# Editing a minibinder against a dioxygenase ferredoxin

The target is the naphthalene 1,2-dioxygenase system ferredoxin subunit from Comamonadaceae.

Target sequence: MSDWHRASALDEVWEGAPLAVEVAGKPIALYRLGEEIHAIGDLCTHEPDVKLSDGYLDGETIECPMHQSCFNVRTGKVLTPPACNDLPVFPVRIEDGQVLVDIEGVEG

Starting binder: NRLRERNIKRFIQALAKMIRARKKEFSNKDKVREAFNEAKEKDFELLKEILKLLPDLTEETVLKIAEEYGFSEEDKKILIEIFREVKKEIQ

Structure prediction before any mutation:
Amino acid sequence: MSDWHRASALDEVWEGAPLAVEVAGKPIALYRLGEEIHAIGDLCTHEPDVKLSDGYLDGETIECPMHQSCFNVRTGKVLTPPACNDLPVFPVRIEDGQVLVDIEGVEG
Amino acid sequence: NRLRERNIKRFIQALAKMIRARKKEFSNKDKVREAFNEAKEKDFELLKEILKLLPDLTEETVLKIAEEYGFSEEDKKILIEIFREVKKEIQ
Repeated sequence: MSDWHRASALDEVWEGAPLAVEVAGKPIALYRLGEEIHAIGDLCTHEPDVKLSDGYLDGETIECPMHQSCFNVRTGKVLTPPACNDLPVFPVRIEDGQVLVDIEGVEG
Repeated sequence: NRLRERNIKRFIQALAKMIRARKKEFSNKDKVREAFNEAKEKDFELLKEILKLLPDLTEETVLKIAEEYGFSEEDKKILIEIFREVKKEIQ
């Protein structure tokens, strides 16, 4: 089953600047990679009260600001410790200049 | 160099947060307004600390990166206003 929600306007998601959103109570971060928009969980899997959107984005890698765990923003995969669990990944659709996110998402 | 590029990226990311915060200011509610003002001060202090590491960063460079990142003309104006405010504070 899918459960699509509007997360943001497309022109609010800038390359290099993750956008934190709350969609149906879920903390999600939106990342722009060229023409692609990716949605992954915004909470670090090592420190769950820490937002990854406040960290350091370099290419496809987001670095958690607390203990520098790194995750791939395209796949949600954890890349470096201390985190050891992947981020949830949410399908994205762009319609009428809006970013839609499926909150039934697949864990990366 | 790699450190300078990382600091420029961090600066633009922090500017983006501040632009988003300023846009929310026009649709304020009382309790949201108080929490917003506190977060805005922390983000502004971060901008100052990063800019101190980038003494040769110009408005032209910042605007070029913002255009590459897809900022609208309205957002670029706000971005430059913030950049000038931050630069004035560290002098």

All structures and outcomes here are computed predictions, untested by experiment.

## Y69W

Problem: Binder Y69, in helix 3, lies against target E15 and G16 and shares a backbone-to-backbone hydrogen bond with E15. Does Y69W bind better or worse than the start?

Solution: Better; predicted binding improves, and this variant becomes the incumbent. W69 keeps the same contacts, so its broader ring may simply cover this target loop more fully.

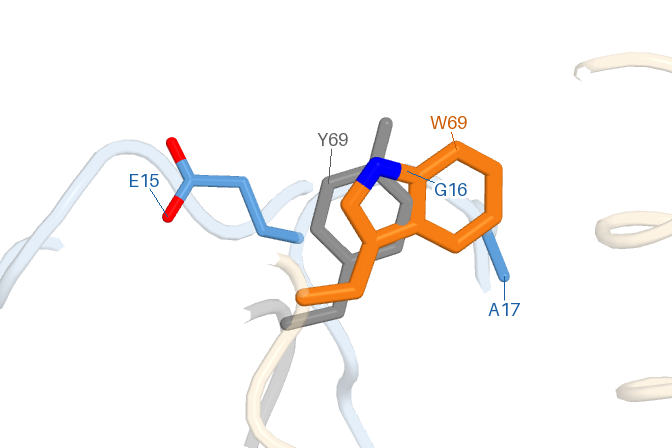
Y69W beside target E15, G16 and A17, with the old side chain gray, the new orange and target residues blue. Here and below, any dashes link polar atoms that lie close in one sampled model; the text goes by what most predictions agree on, which may be fewer bonds.

## K17R and L47A

Problem: Binder K17, in helix 1, forms a salt bridge with target D54, while binder L47 in helix 2 has no lasting target contact. Would you keep K17R with L47A?

Solution: Keep it; modelled binding improves, and both edits join the incumbent. R17 retains the bridge, and binder K42 adds another to D54. Binder Q13 trades target P18 and G55 for the G16 backbone. Better charge pairing may explain the gain, though neither edit is tested alone.

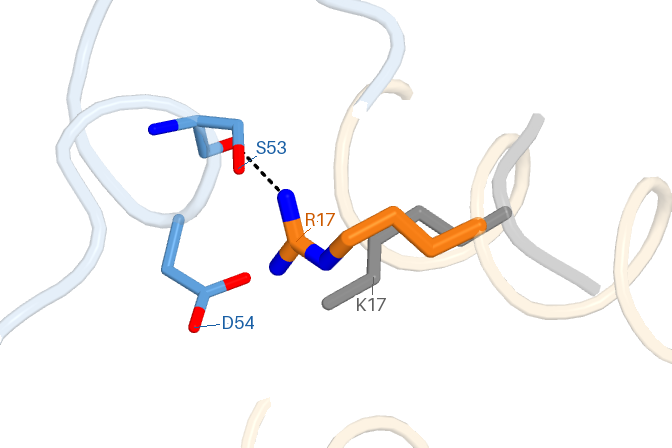
K17R beside target S53 and D54.

## R17E, K42H and E68D

Problem: Binder R17 and K42 pair with target D54, and binder E68 grazes target E15. What is the verdict on R17E, K42H and E68D together?

Solution: Unfavorable: weaker predicted binding. Both bridges disappear, probably the main cost. E17 only brushes target P18, D68 remains marginal, and binder D75 leaves target W14.

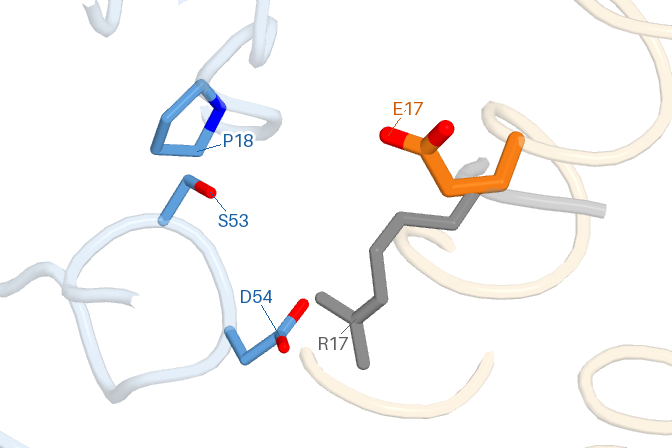
R17E beside target P18, S53 and D54.

## R20T, F71Y and D75M

Problem: Binder R20, in helix 1, hydrogen-bonds to the target backbone at E12, A17 and P18 and rests against W14 and L19. Binder F71 and D75 also touch W14. Would R20T, F71Y and D75M help or hurt?

Solution: Hurt, severely, in the prediction. All three still touch W14, and Y71 bonds to the target's E15 backbone, but the arginine's hydrogen bonds vanish and the binder shifts. Lost anchoring may contribute, although the edits cannot be separated here.

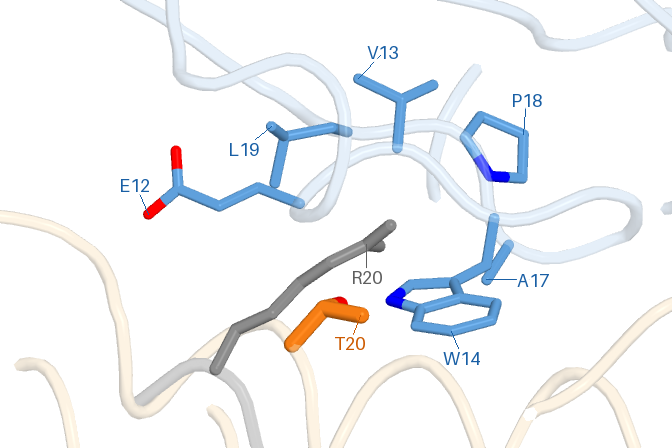
R20T beside target E12, W14, A17, P18 and L19.

## R17S, R20A and W69I

Problem: Binder R17 pairs with target D54, R20 grips the target backbone, and W69 now covers target E15 through A17. With R17S, R20A and W69I, does the binder hold on differently?

Solution: Yes, it is predicted to lose much of its hold. No reliable placement emerges, so new contacts cannot be read. Shrinking three interface side chains likely removes too much support.

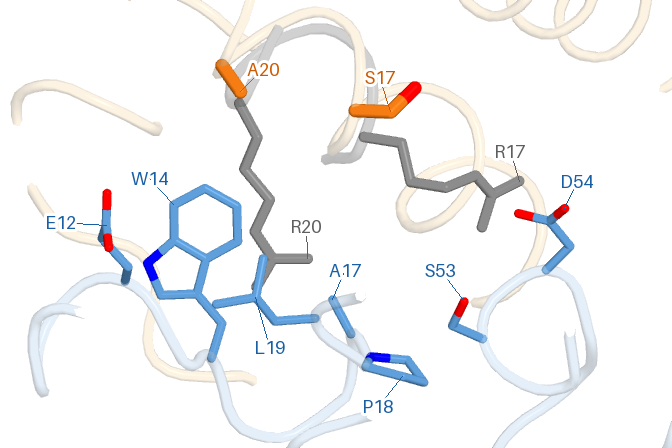
R20A and R17S, laid onto the earlier design's pose, near target E12, W14 and D54.

## F71Y

Problem: F71, in a binder loop, sits against target W14. Does F71Y alone bind better or worse than the incumbent?

Solution: Much worse; computed binding drops sharply. Y71 still meets W14, but binder R17 loses its salt bridge and binder W69 its backbone bond. The added hydroxyl may fit poorly and displace the binder, which could also have harmed the earlier variant containing F71Y.

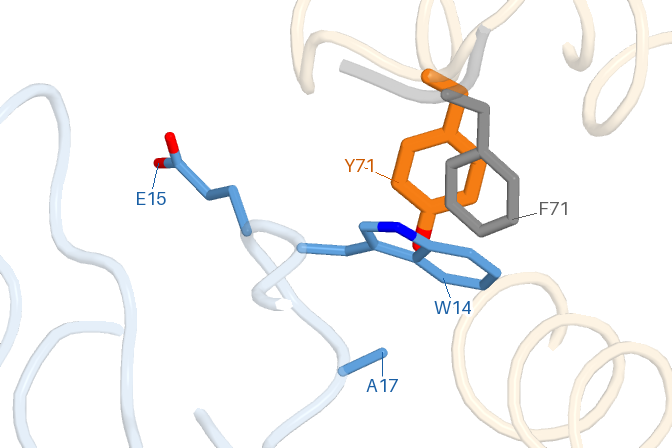
F71Y beside target W14, E15 and A17.

## R6Y

Problem: Binder R6, in helix 1, leans on target Y56 and forms a salt bridge with target E63. Would you keep R6Y or drop it?

Solution: Drop it; predicted binding suffers. Y6 retains the Y56 contact but cannot bridge to E63, and binder K9 loses its bridge to target D58. Packing apparently cannot replace positive charge beside this acidic patch.

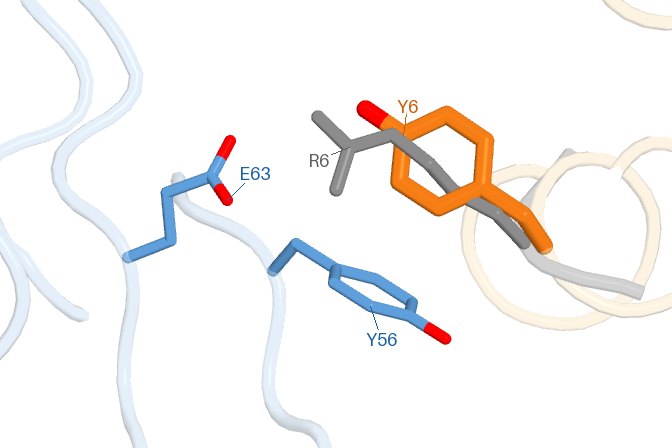
R6Y beside target Y56 and E63.

## R6Q, K9V and F71W

Problem: Binder R6 and K9 touch target Y56 and pair with E63 and D58 respectively, while binder F71 meets target W14. What is the verdict on R6Q, K9V and F71W?

Solution: Unfavorable: far weaker predicted binding, with no trustworthy bound arrangement. Lost charges, a bulkier ring or both could be responsible.

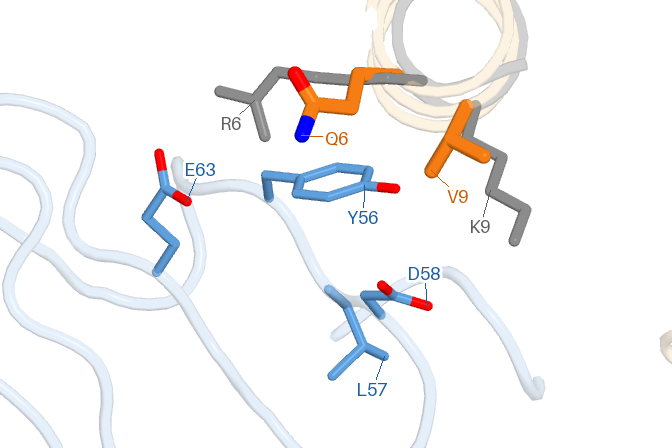
K9V and R6Q near target Y56, D58 and E63.

## W69I

Problem: Binder W69 covers target E15, G16 and A17, bonding to E15 through its backbone. Would W69I alone help or hurt?

Solution: Hurt; modelled binding falls steeply. I69 touches target W14 instead, the backbone bond goes, and binder I19 leaves W14. A broad aromatic ring probably positions the backbone in a way that a short, branched side chain cannot.

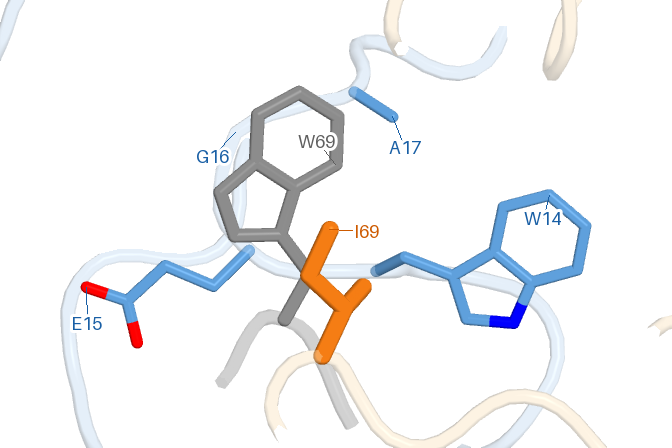
W69I beside target W14, E15, G16 and A17.

## R20E

Problem: Binder R20 donates hydrogen bonds to the backbone of target E12, A17 and P18. If we swap in R20E, does the hold change?

Solution: Yes, the predicted hold is far weaker. Those contacts disappear, and E20 sits near the similarly negative target E12. Glutamate cannot donate to backbone carbonyls, so repulsion likely compounds the lost bonds.

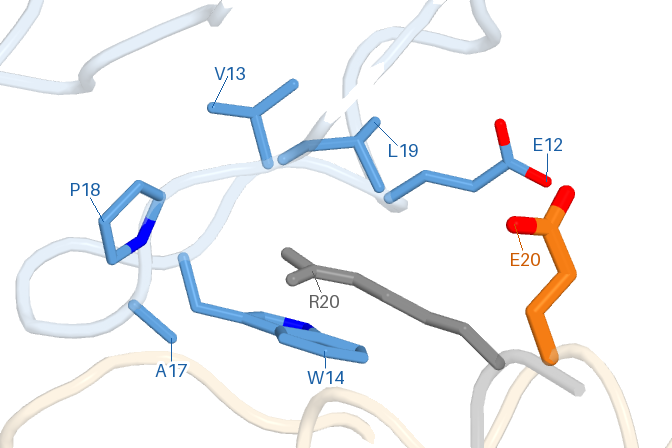
R20E beside target E12, W14, A17 and P18.

## R6M, Q13V and E68Q

Problem: Binder R6 engages target Y56 and E63, binder Q13 in helix 1 bonds to the target's G16 backbone, and binder E68 skims target E15. How does the variant with R6M, Q13V and E68Q compare with the incumbent?

Solution: Far worse; predicted binding drops heavily. V13 touches target A17 without a hydrogen bond, M6 and Q68 make no lasting contact, and binder K9 and K42 lose their bridges. The polar losses probably add up.

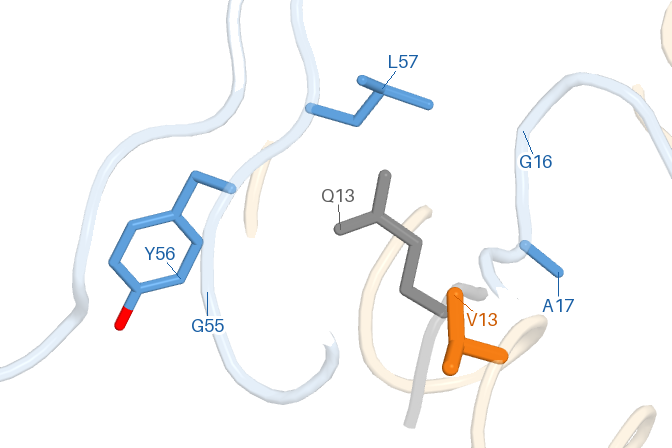
Q13V beside target G16, A17, G55 and L57.

## E68L

Problem: Binder E68, in helix 3, only just reaches target E15. Would you keep E68L?

Solution: Either way; expected binding hardly shifts, and the incumbent retains E68. L68 is equally peripheral, suggesting that charge matters little here.

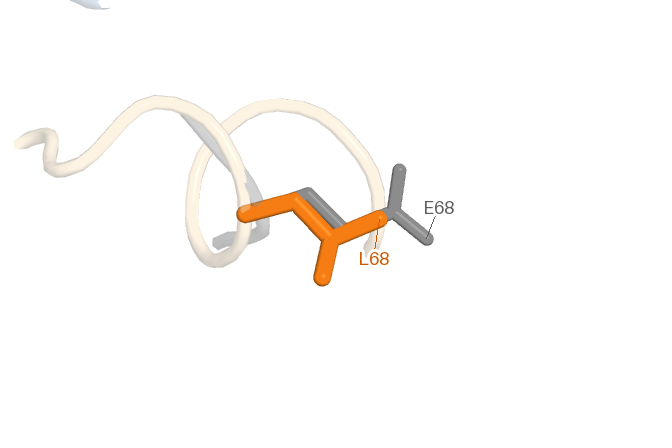
E68L, with no target residue near enough to draw.

## R6E, K9M and A16T

Problem: Along binder helix 1, R6 and K9 pair with target E63 and D58, and A16 touches target W14. What is the verdict on R6E, K9M and A16T?

Solution: Unfavorable: much weaker computed binding. Both bridges go, E6 lies near the like-charged D58, and M9 scarcely reaches target Y56. T16 contacts target W14 and A17, and binder R2 picks up D58, but these gains seem too small to offset the charge mismatch.

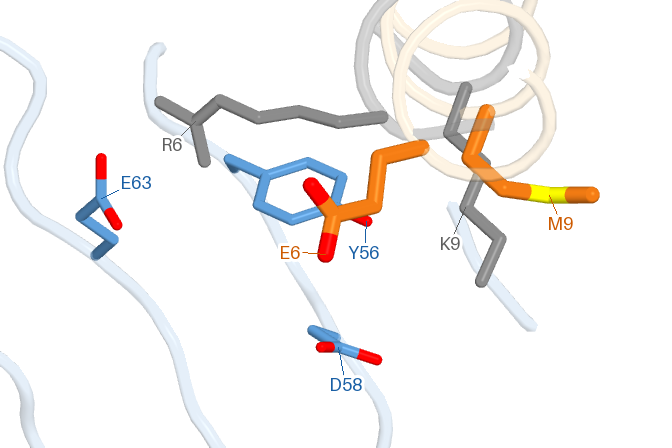
R6E and K9M beside target Y56, D58 and E63.

## D75N

Problem: Binder D75, in helix 4, rests against target W14. Would D75N help or hurt?

Solution: Neither, really; predicted binding is similar, and D75 stays. N75 preserves the contact, which seems not to need a charge.

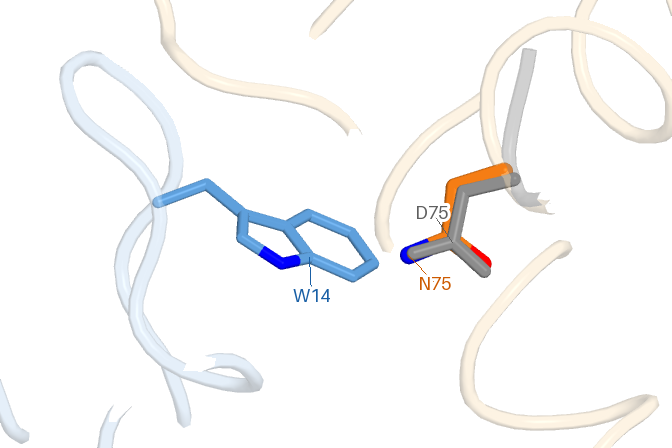
D75N beside target W14.

## D43H, K52R and F71M

Problem: Binder D43 and K52, in helix 2, lack stable target contacts, while binder F71 meets target W14. Do D43H, K52R and F71M change the hold?

Solution: Yes, the binder is predicted to hold on better, and all three edits enter the incumbent. M71 keeps the W14 contact, H43 brushes target D54, R52 stays clear, and binder W69 stops packing against target E15. Flexible methionine may fit W14 better, or removing an acid near D54 may ease repulsion; neither effect is isolated.

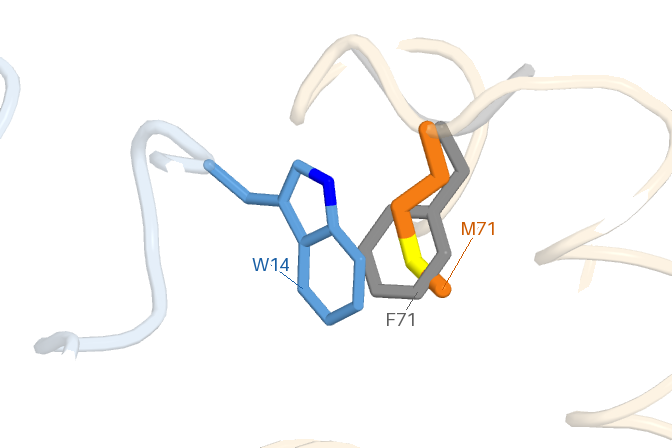
F71M beside target W14.

## L46N, E67S and L79A

Problem: Binder L46, E67 and L79, in helices 2, 3 and 4, make no persistent target contact. Does the variant with L46N, E67S and L79A bind more or less tightly than the incumbent?

Solution: Neither; it is modelled as about the same, so the incumbent stands. N46 hydrogen-bonds to target Y56 and binder R10 pairs with target E63, but binder R6 and K9 leave Y56 and binder R17 loses its bridge. Gains and losses may cancel.

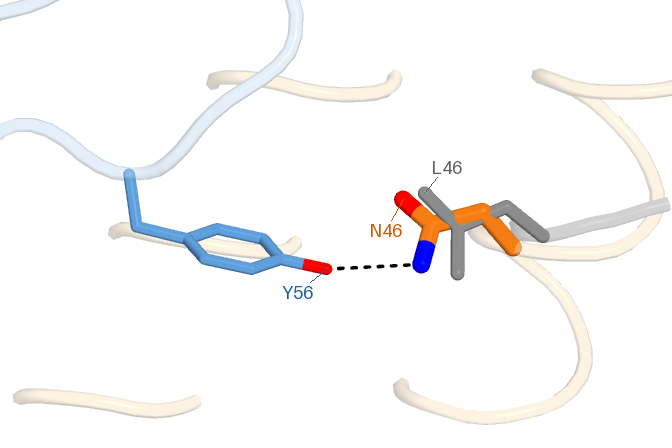
L46N beside target Y56.

## N1S

Problem: N1, at the binder's tip, has no regular contact with the target. Would you keep N1S?

Solution: Either way; predicted binding barely moves, and N1 stays. Although binder W69 regains its packing against target E15, S1 remains outside the interface, which probably explains the indifference.

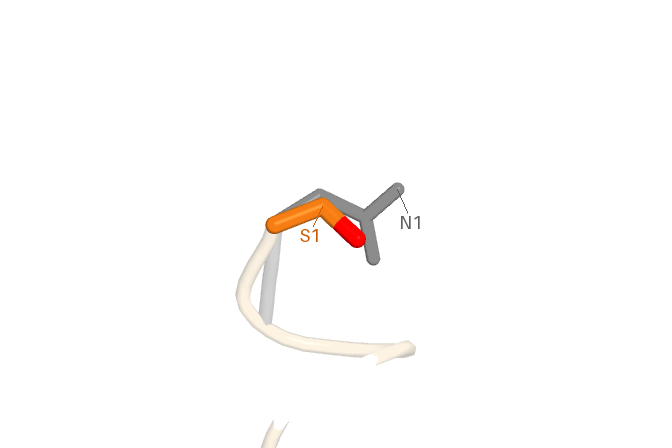
N1S, with no target residue near enough to draw.

## What this target wants

The best design carries K17R, D43H, L47A, K52R, Y69W and F71M, and is predicted to bind far better than the start.

Final binder: NRLRERNIKRFIQALARMIRARKKEFSNKDKVREAFNEAKEKHFELAKEILRLLPDLTEETVLKIAEEWGMSEEDKKILIEIFREVKKEIQ

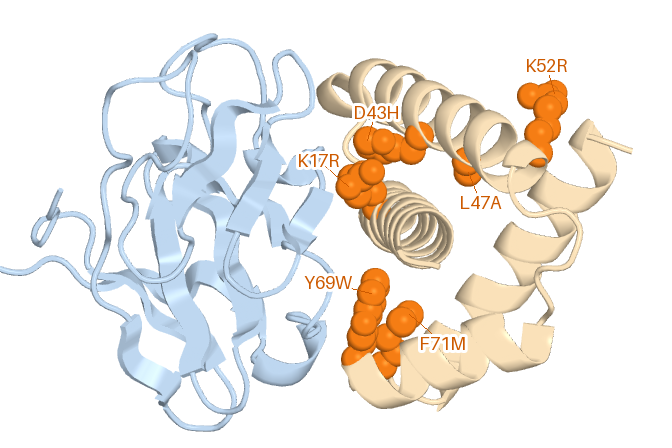
The final complex, with the target pale blue, the binder pale orange and side chains changed from the start as orange spheres.

Around the target's W14 loop, the predictions favor arginine at binder position 20 to bond the backbone and a large aromatic at 69, with tryptophan the best tried. Binder A16, I19 and M71 pack around W14, with phenylalanine also workable at 71, while binder Q13 supplies further bonds to the target backbone.

Facing target D54, D58 and E63, they favor long, positive side chains at binder positions 6, 9, 17 and 42, though only position 6 is edited alone. Binder positions 1, 68 and 75 tolerate the single edits tried.

The predictions argue against glutamate at 20, isoleucine at 69, tyrosine at 71, and stripping or reversing the positive charges that face the target's acids.